User: The target is a Neisseriaceae acetyltransferase of the GNAT family.

Target sequence: MHTVTYHPEQQKFTARHNGSESGFLTYQIRGDNTWNIDHTVVHPEFRGQGLAKVLVDAAIAEAETKQIKLTATCSYADKILQRKK

Starting minibinder: MSEAERRALAARIIDRAERRMKALGLSERLFDRLLEMLGELVSEFANSPRQRIAAGEAMDQLLARPDVKRLSDAEYNRIFFGAYEEIVRRAAQ

Predicted complex (target, then binder):
């Protein structure tokens, strides 16, 4: 099972499996306080385990808690955001 | 290739796969799984356009299988990522 840790000071969510980083997601804060997901990365040996969705879902949940608008220039994250609307 | 062009290529590959999966009538679970596998390959920031195209070709091969609705999760992973690696390897000679 992957563990996701939120690093607000780095604007980053990091996933780990057995102590090893398995992937990460970063976002940038725009001038209107919108968060924009610019990277969603799954390291090769952890692909095919649903990690990309777990990372995007974590970002969505955090943005919802803070009532922040979330967008994405990362193509996969953008598609996930479109599908949840 | 500019960032906008890279993003557009990735989006086009994803949209094409999505249309094919809808035409096949895949369950929502399978649809989301295959989309995620493809997304993991085309969303890597450093990937070349060639590697993104190879990911789309690997998905095309998977979706062309007569048994695509009856594979296990392990088989989806093996077939898709295996096809991707082989396409990339052959291009590298």
């Amino acid at each position: 099972m992957h563990t996701v840790t939120y690093h607000p000071e780095q604007q980053k969510f990091t996933a780990r499996h057995n102590g090893s980083e398995s992937g990460f997601l970063t976002y940038q804060i725009r001038g209107d306080n919108t968060w924009n997901i610019d990277h969603t990365v799954v390291h090769p040996e952890f692909r095919g385990q649903g990690l990309a969705k777990v990372l995007v879902d974590a970002a969505i949940a955090e943005a919802e808690t803070k009532q922040i608008k979330l967008t994405a220039t990362c193509s996969y994250a953008d598609k996930i955001l479109q599908r949840k609307k | 290739m500019s960032e906008a062009e890279r993003r557009a290529l990735a989006a086009r590959i994803i949209d094409r796969a999505e249309r094919r999966m809808k035409a096949l009538g895949l369950s929502e679970r399978l649809f989301d799984r295959l989309l995620e596998m493809l997304g993991e390959l085309v969303s890597e920031f450093a990937n070349s356009p060639r590697q993104r195209i190879a990911a789309g070709e690997a998905m095309d091969q998977l979706l062309a299988r007569p048994d695509v609705k009856r594979l296990s999760d392990a088989e989806y992973n093996r077939i898709f990522f295996g096809a991707y690696e082989e396409i990339v390897r052959r291009a590298a000679q």

All structures and binding effects here are predicted from modelled interfaces, not measured.

The first step combines D32Y and L35W in the binder's second helix. Asp32 forms a salt bridge with target Arg83, and Leu35 rests against target Lys79. What happens?

Expert: Predicted affinity falls, so the starting design remains the incumbent, the best so far. The variant has no reliable pose. Losing the salt bridge or adding aromatic bulk could be responsible.

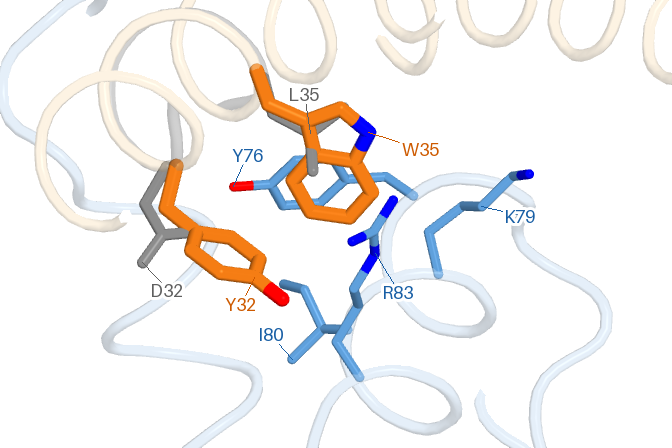
D32Y and L35W near target Tyr76, Lys79 and Arg83, with old side chains gray, new ones orange and target residues blue. These views use one predicted model apiece and draw its polar contacts as dashes; the discussion ignores those that don't recur across predictions.

User: Glu36, in the same helix, touches target Gly50 and Tyr76 and hydrogen-bonds to the backbone of target Lys53. What does E36I do?

Expert: It is disfavored by the calculation, and its contacts are uncertain. Isoleucine branches close to the backbone and may fit poorly here.

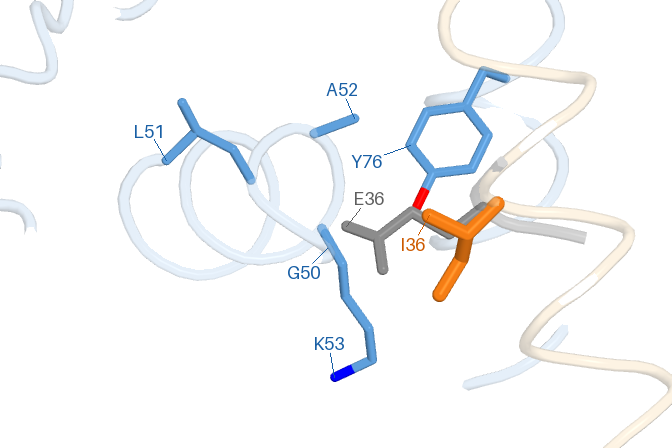
E36I beside target Gly50, Lys53 and Tyr76.

User: What about F45Y, where the binder's loop residue Phe45 lies against target His39?

Expert: Predicted affinity is far lower, with no dependable pose. Tyrosine adds only a hydroxyl, which suggests that this spot has little room or no polar partner for it.

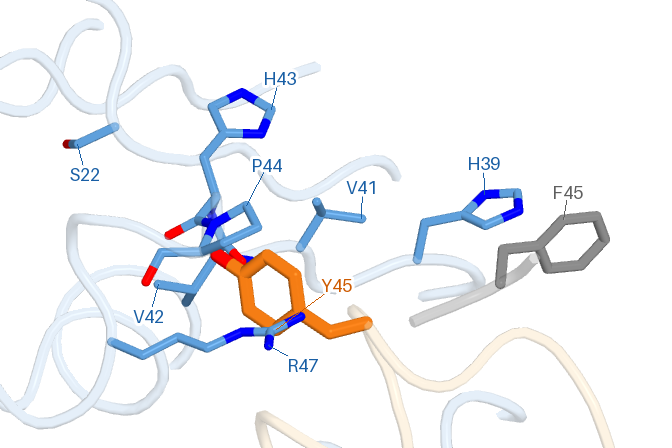
F45Y laid onto the incumbent's pose, near target His39, Val41 and Arg47.

User: E28D and R33E come together in the second helix. Glu28 only grazes target Arg83, as Arg33 does target Gly48. How do they fare?

Expert: The variant is a much poorer predicted binder and cannot be placed reliably. Such light contacts do not explain the drop, and neither mutation can be blamed separately.

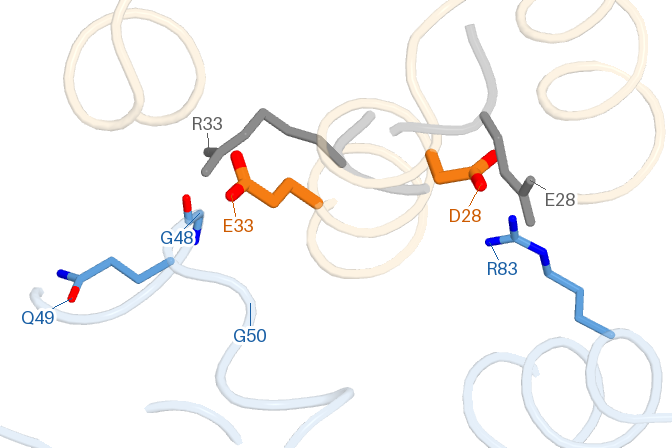
E28D and R33E with target Gly48, Gln49, Gly50 and Arg83.

User: Glu18, in the binder's first helix, lies against target Lys79 and forms a salt bridge with it. What comes of E18D?

Expert: Predicted affinity is about the same, and the incumbent stays. Asp18 keeps both the packing and the salt bridge, so a shorter acid apparently still reaches the flexible lysine.

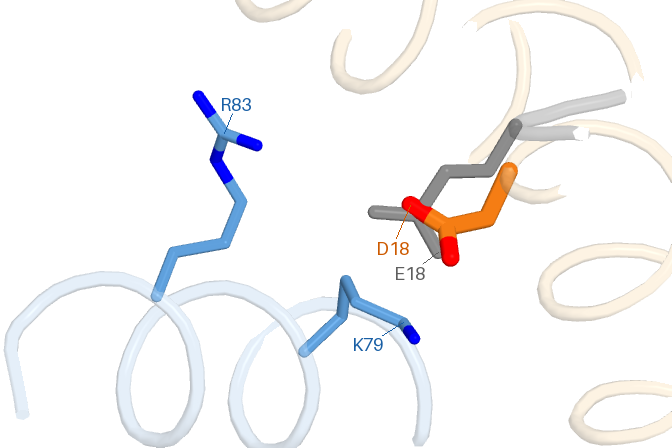
E18D beside target Lys79 and Arg83.

User: And R33T alone, replacing the arginine that brushes target Gly48?

Expert: The predicted effect is strongly negative, and no clear pose emerges. Threonine suits helices less well than arginine and might disturb the second helix, but the contacts offer no explanation.

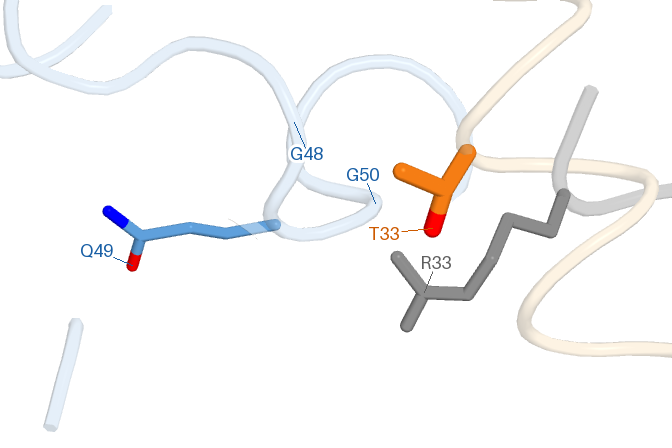
R33T near target Gly48, Gln49 and Gly50.

User: The next step pairs E40H with N77L. Glu40, in the second helix, touches target Val42 and Ala52, while Asn77, in the fourth, touches target Gly48. Both hydrogen-bond to that glycine's backbone. What is the result?

Expert: Predicted affinity falls sharply, leaving the new contacts unresolved. Leucine's side chain cannot hydrogen-bond, and histidine differs from glutamate in shape and charge, so either could disrupt the hold on the target loop.

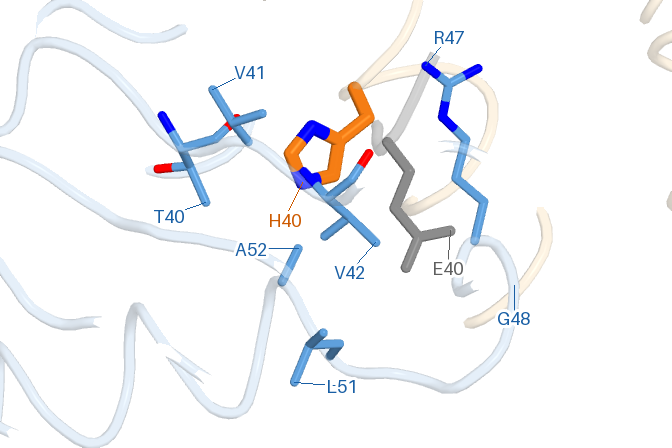
E40H among target Val42, Arg47, Gly48 and Ala52.

User: What if A11Y accompanies E40K? Ala11, in the first helix, just reaches target Ser75, and Glu40 has its bond to target Gly48.

Expert: The pair is heavily disfavored by the calculation, with no trustworthy pose. Lysine reverses the charge and cannot accept a backbone hydrogen bond, though the tyrosine's bulk may also contribute.

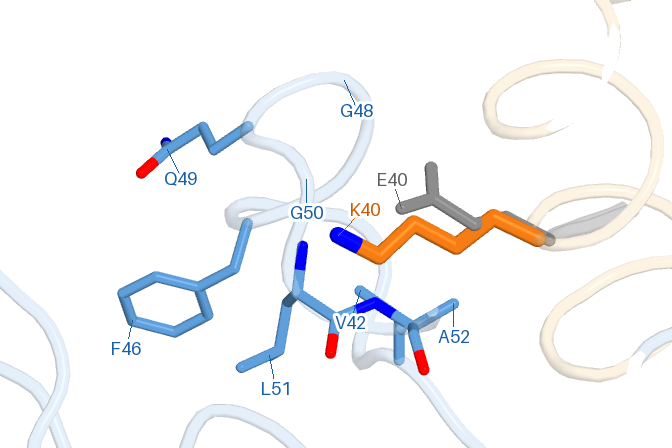
E40K laid onto the incumbent's pose, near target Val42, Gly48 and Ala52.

User: E36G removes the side chain that meets target Gly50, Lys53 and Tyr76. How does that compare?

Expert: Predicted affinity rises greatly, and this variant becomes the incumbent. Gly36 only skims target Tyr76, but binder Ile14 and Leu35 now pack against that tyrosine, and binder Asp32 against target Lys53. Removing bulk probably lets the surrounding surfaces settle together, which also fits the result with isoleucine.

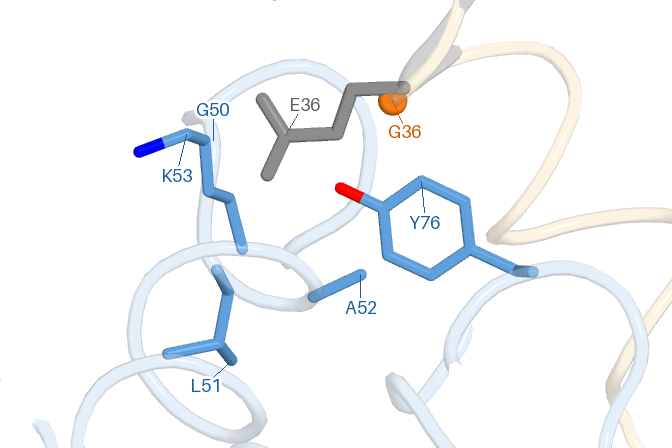
E36G beside target Gly50, Lys53 and Tyr76.

User: In this incumbent, Arg33 hydrogen-bonds to the backbone of target Gly48. What does R33Y do?

Expert: It gives a far poorer predicted binder whose placement is uncertain. A large, rigid ring may be hard to accommodate beside the target loop.

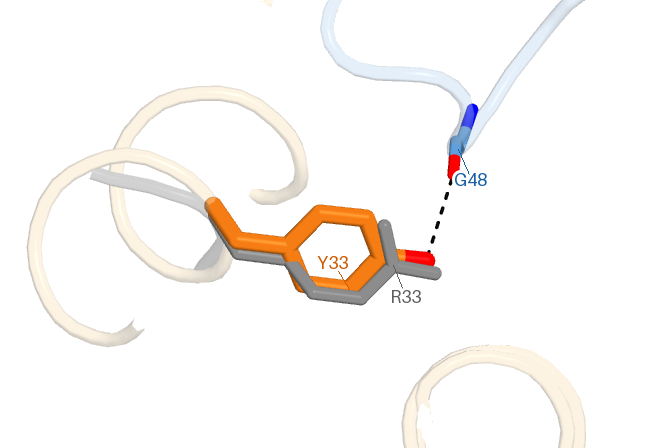
R33Y next to target Gly48.

User: Binder Glu40 now touches target Val42, Arg47 and Ala52 and still bonds to the backbone of target Gly48. What about E40M?

Expert: Predicted affinity is much lower, and the model finds no convincing arrangement. Methionine has similar reach but no carboxylate, which suggests that filling the space is not enough.

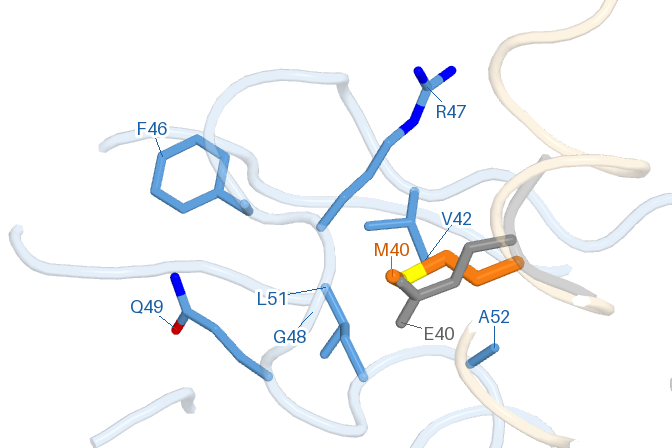
E40M laid onto the incumbent's pose, among target Val42, Arg47, Gly48 and Ala52.

User: Ile14, in the first helix, sits against target Ser75, Tyr76 and Lys79. How does I14L fare?

Expert: It is favored by the calculation and joins E36G in the incumbent. Leu14 still packs against target Ser75 and Tyr76, but no longer Lys79. Its shape or its greater preference for helices may account for the gain, since it adds no contact.

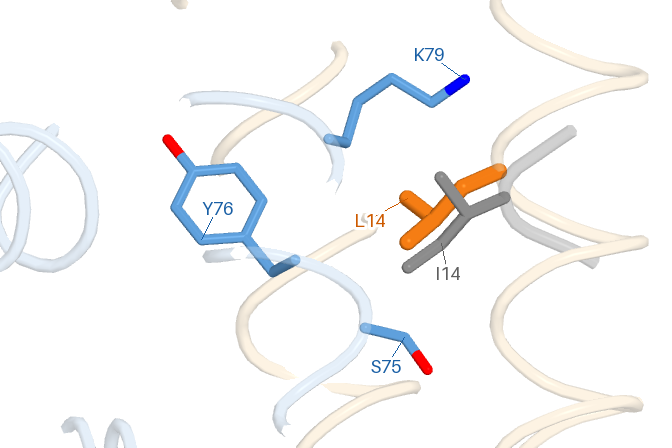
I14L against target Ser75, Tyr76 and Lys79.

User: What happens with A11T plus R33H? Ala11 lightly touches target Ser75, and Arg33 bonds to the backbone of target Gly48.

Expert: The predicted effect is roughly neutral, so neither is kept. Thr11 hydrogen-bonds to target Ser75, His33 only grazes target Gly48, and binder Glu28 gains a salt bridge with target Arg83. Gains and losses may cancel, or each may matter little.

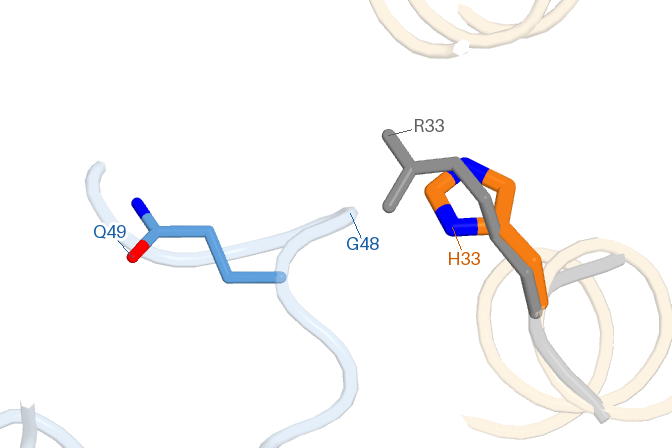
R33H near target Gly48 and Gln49.

User: And R33K, replacing that same hydrogen-bonding arginine?

Expert: Predicted affinity is essentially unchanged, and Arg33 stays. Lys33 makes the same bond to target Gly48, so one long, flexible donor seems able to stand in for another.

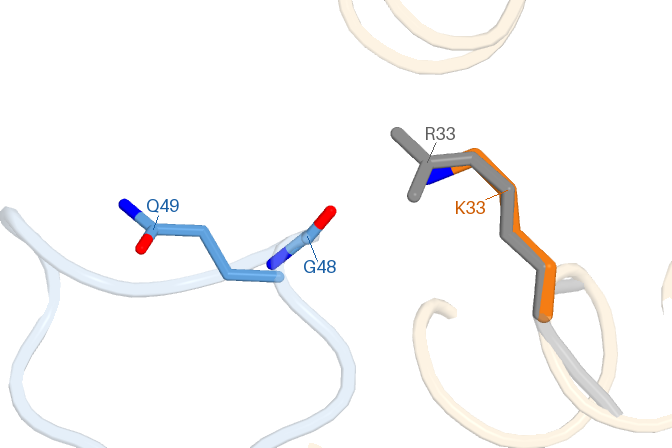
R33K near target Gly48 and Gln49.

User: This step combines F31I and F45P. Phe31, in the second helix, lies against target Arg83, and Phe45, in the loop, against target His39 and Val41. What follows?

Expert: The variant is a better predicted binder, and both mutations are carried forward. Ile31 and Pro45 keep those partners. Target Arg83 gains packing from binder Glu18 and a salt bridge from binder Glu28, although binder Lys22 brings a like charge close. Isoleucine may make room around the arginine and proline may stiffen the loop, but their contributions cannot be separated.

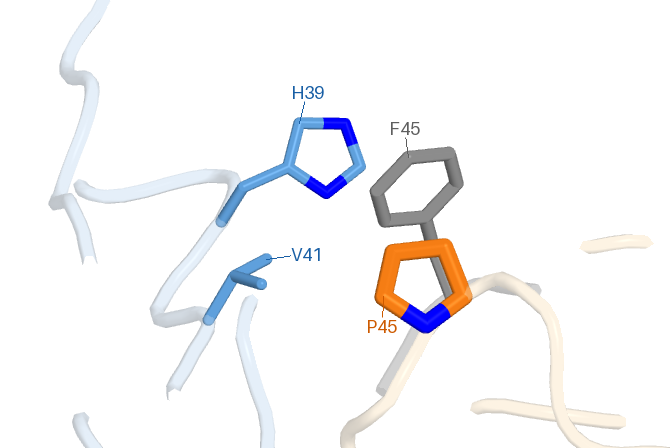
F45P against target His39 and Val41.

User: Binder Glu40 now bonds to the backbones of target Gly48 and Ala52, while touching target Val42, Arg47 and Ala52. What does E40G do?

Expert: Predicted affinity falls steeply. Gly40 makes no lasting contact, binder Leu41 and Glu44 lose target Arg47, and binder Pro45 loses target His39. The glutamate appears to anchor this whole stretch.

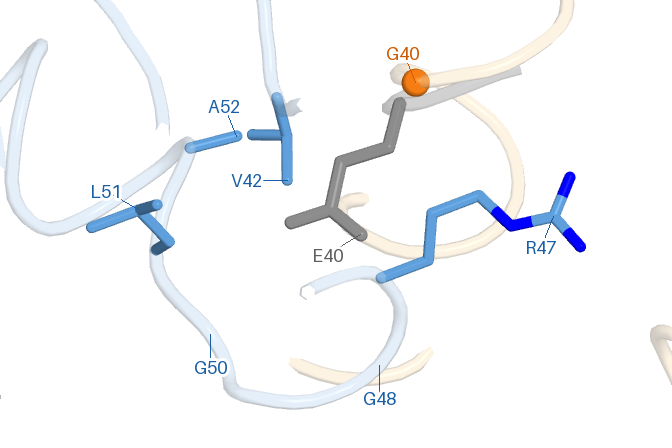
E40G among target Val42, Arg47, Gly48 and Ala52.

User: What about E40F, putting a ring in place of that backbone-bonded glutamate?

Expert: It is strongly disfavored by the calculation and yields no credible pose. Phenylalanine offers packing surface but probably cannot make up for the lost hydrogen bonds.

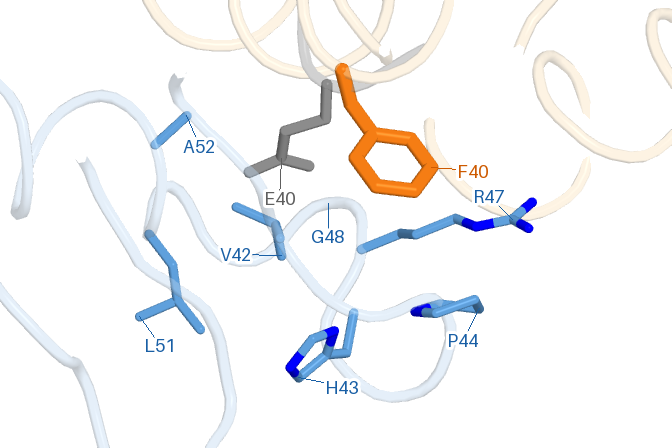
E40F among target Val42, Arg47, Gly48 and Ala52.

User: How does M37I do together with E40L? Met37, in the second helix, scarcely meets target Gly48, while Glu40 bonds to target Gly48 and Ala52.

Expert: The predicted effect is large and negative, with the binding geometry unresolved. Losing the carboxylate is the likely cause, given the other Glu40 variants, though M37I may contribute.

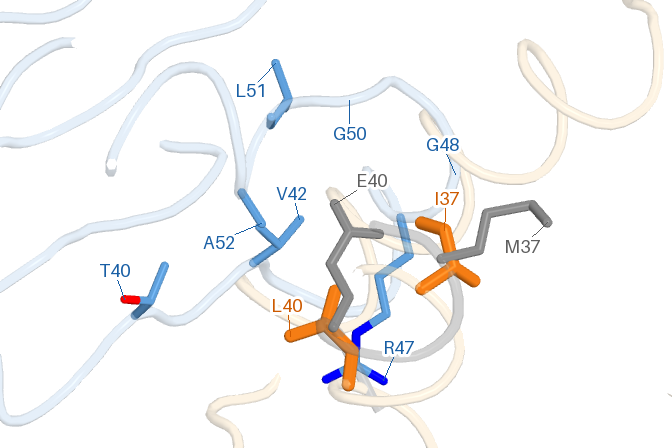
M37I and E40L laid onto the incumbent's pose, near target Val42, Arg47, Gly48 and Ala52.

User: A11S adds a hydroxyl where binder Ala11 brushes target Ser75. What is its effect?

Expert: Predicted affinity holds about level, and Ala11 stays. Ser11 hydrogen-bonds to target Ser75, but that bond may merely replace one to water.

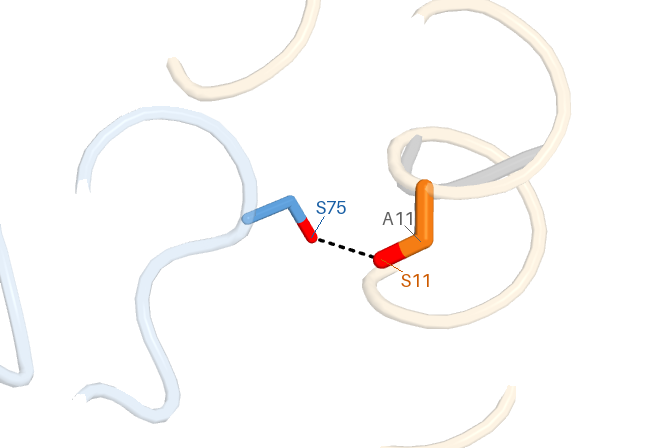
A11S beside target Ser75.

User: Which design is best overall, and what does this target want from a binder?

Expert: The best carries I14L, F31I, E36G and F45P. Its predicted affinity is far higher than the starting design's, and its interface is modelled with confidence.

Final sequence: MSEAERRALAARILDRAERRMKALGLSERLIDRLLGMLGELVSEPANSPRQRIAAGEAMDQLLARPDVKRLSDAEYNRIFFGAYEEIVRRAAQ

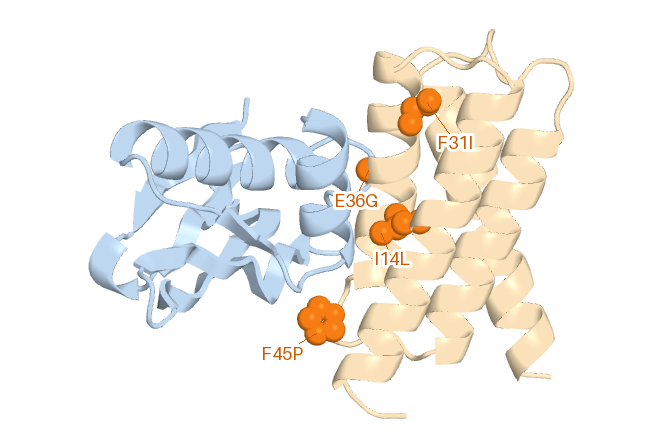
The final complex, with the target pale blue, the binder pale orange and side chains that differ from the start as orange spheres.

The predictions most clearly favor glutamate at binder position 40, bonding to the backbone of target Gly48 and Ala52. Around it, binder Leu41, Glu44, Asn77 and Phe81 engage the target's Arg47 and Gly48 loop. Glycine is favored at binder position 36, apparently because it leaves room near target Tyr76, and leucine at position 14, against target Ser75 and Tyr76.

The target's Lys79 and Arg83 are met by the binder's acidic Asp15, Glu18, Glu28 and Asp32, with nonpolar packing from Ile31 and Leu35. Aspartate serves about equally at position 18. Binder Ile31 is favored together with Pro45, which rests on target His39 and Val41. Binder position 33 accepts arginine or lysine, and histidine at least alongside A11T, while a small hydroxyl-bearing residue at position 11 brings no clear gain.

On the binder, the predictions argue against replacing Glu40, and against isoleucine at 36, threonine or tyrosine at 33, tyrosine at 45, and large aromatics at 32 and 35 together.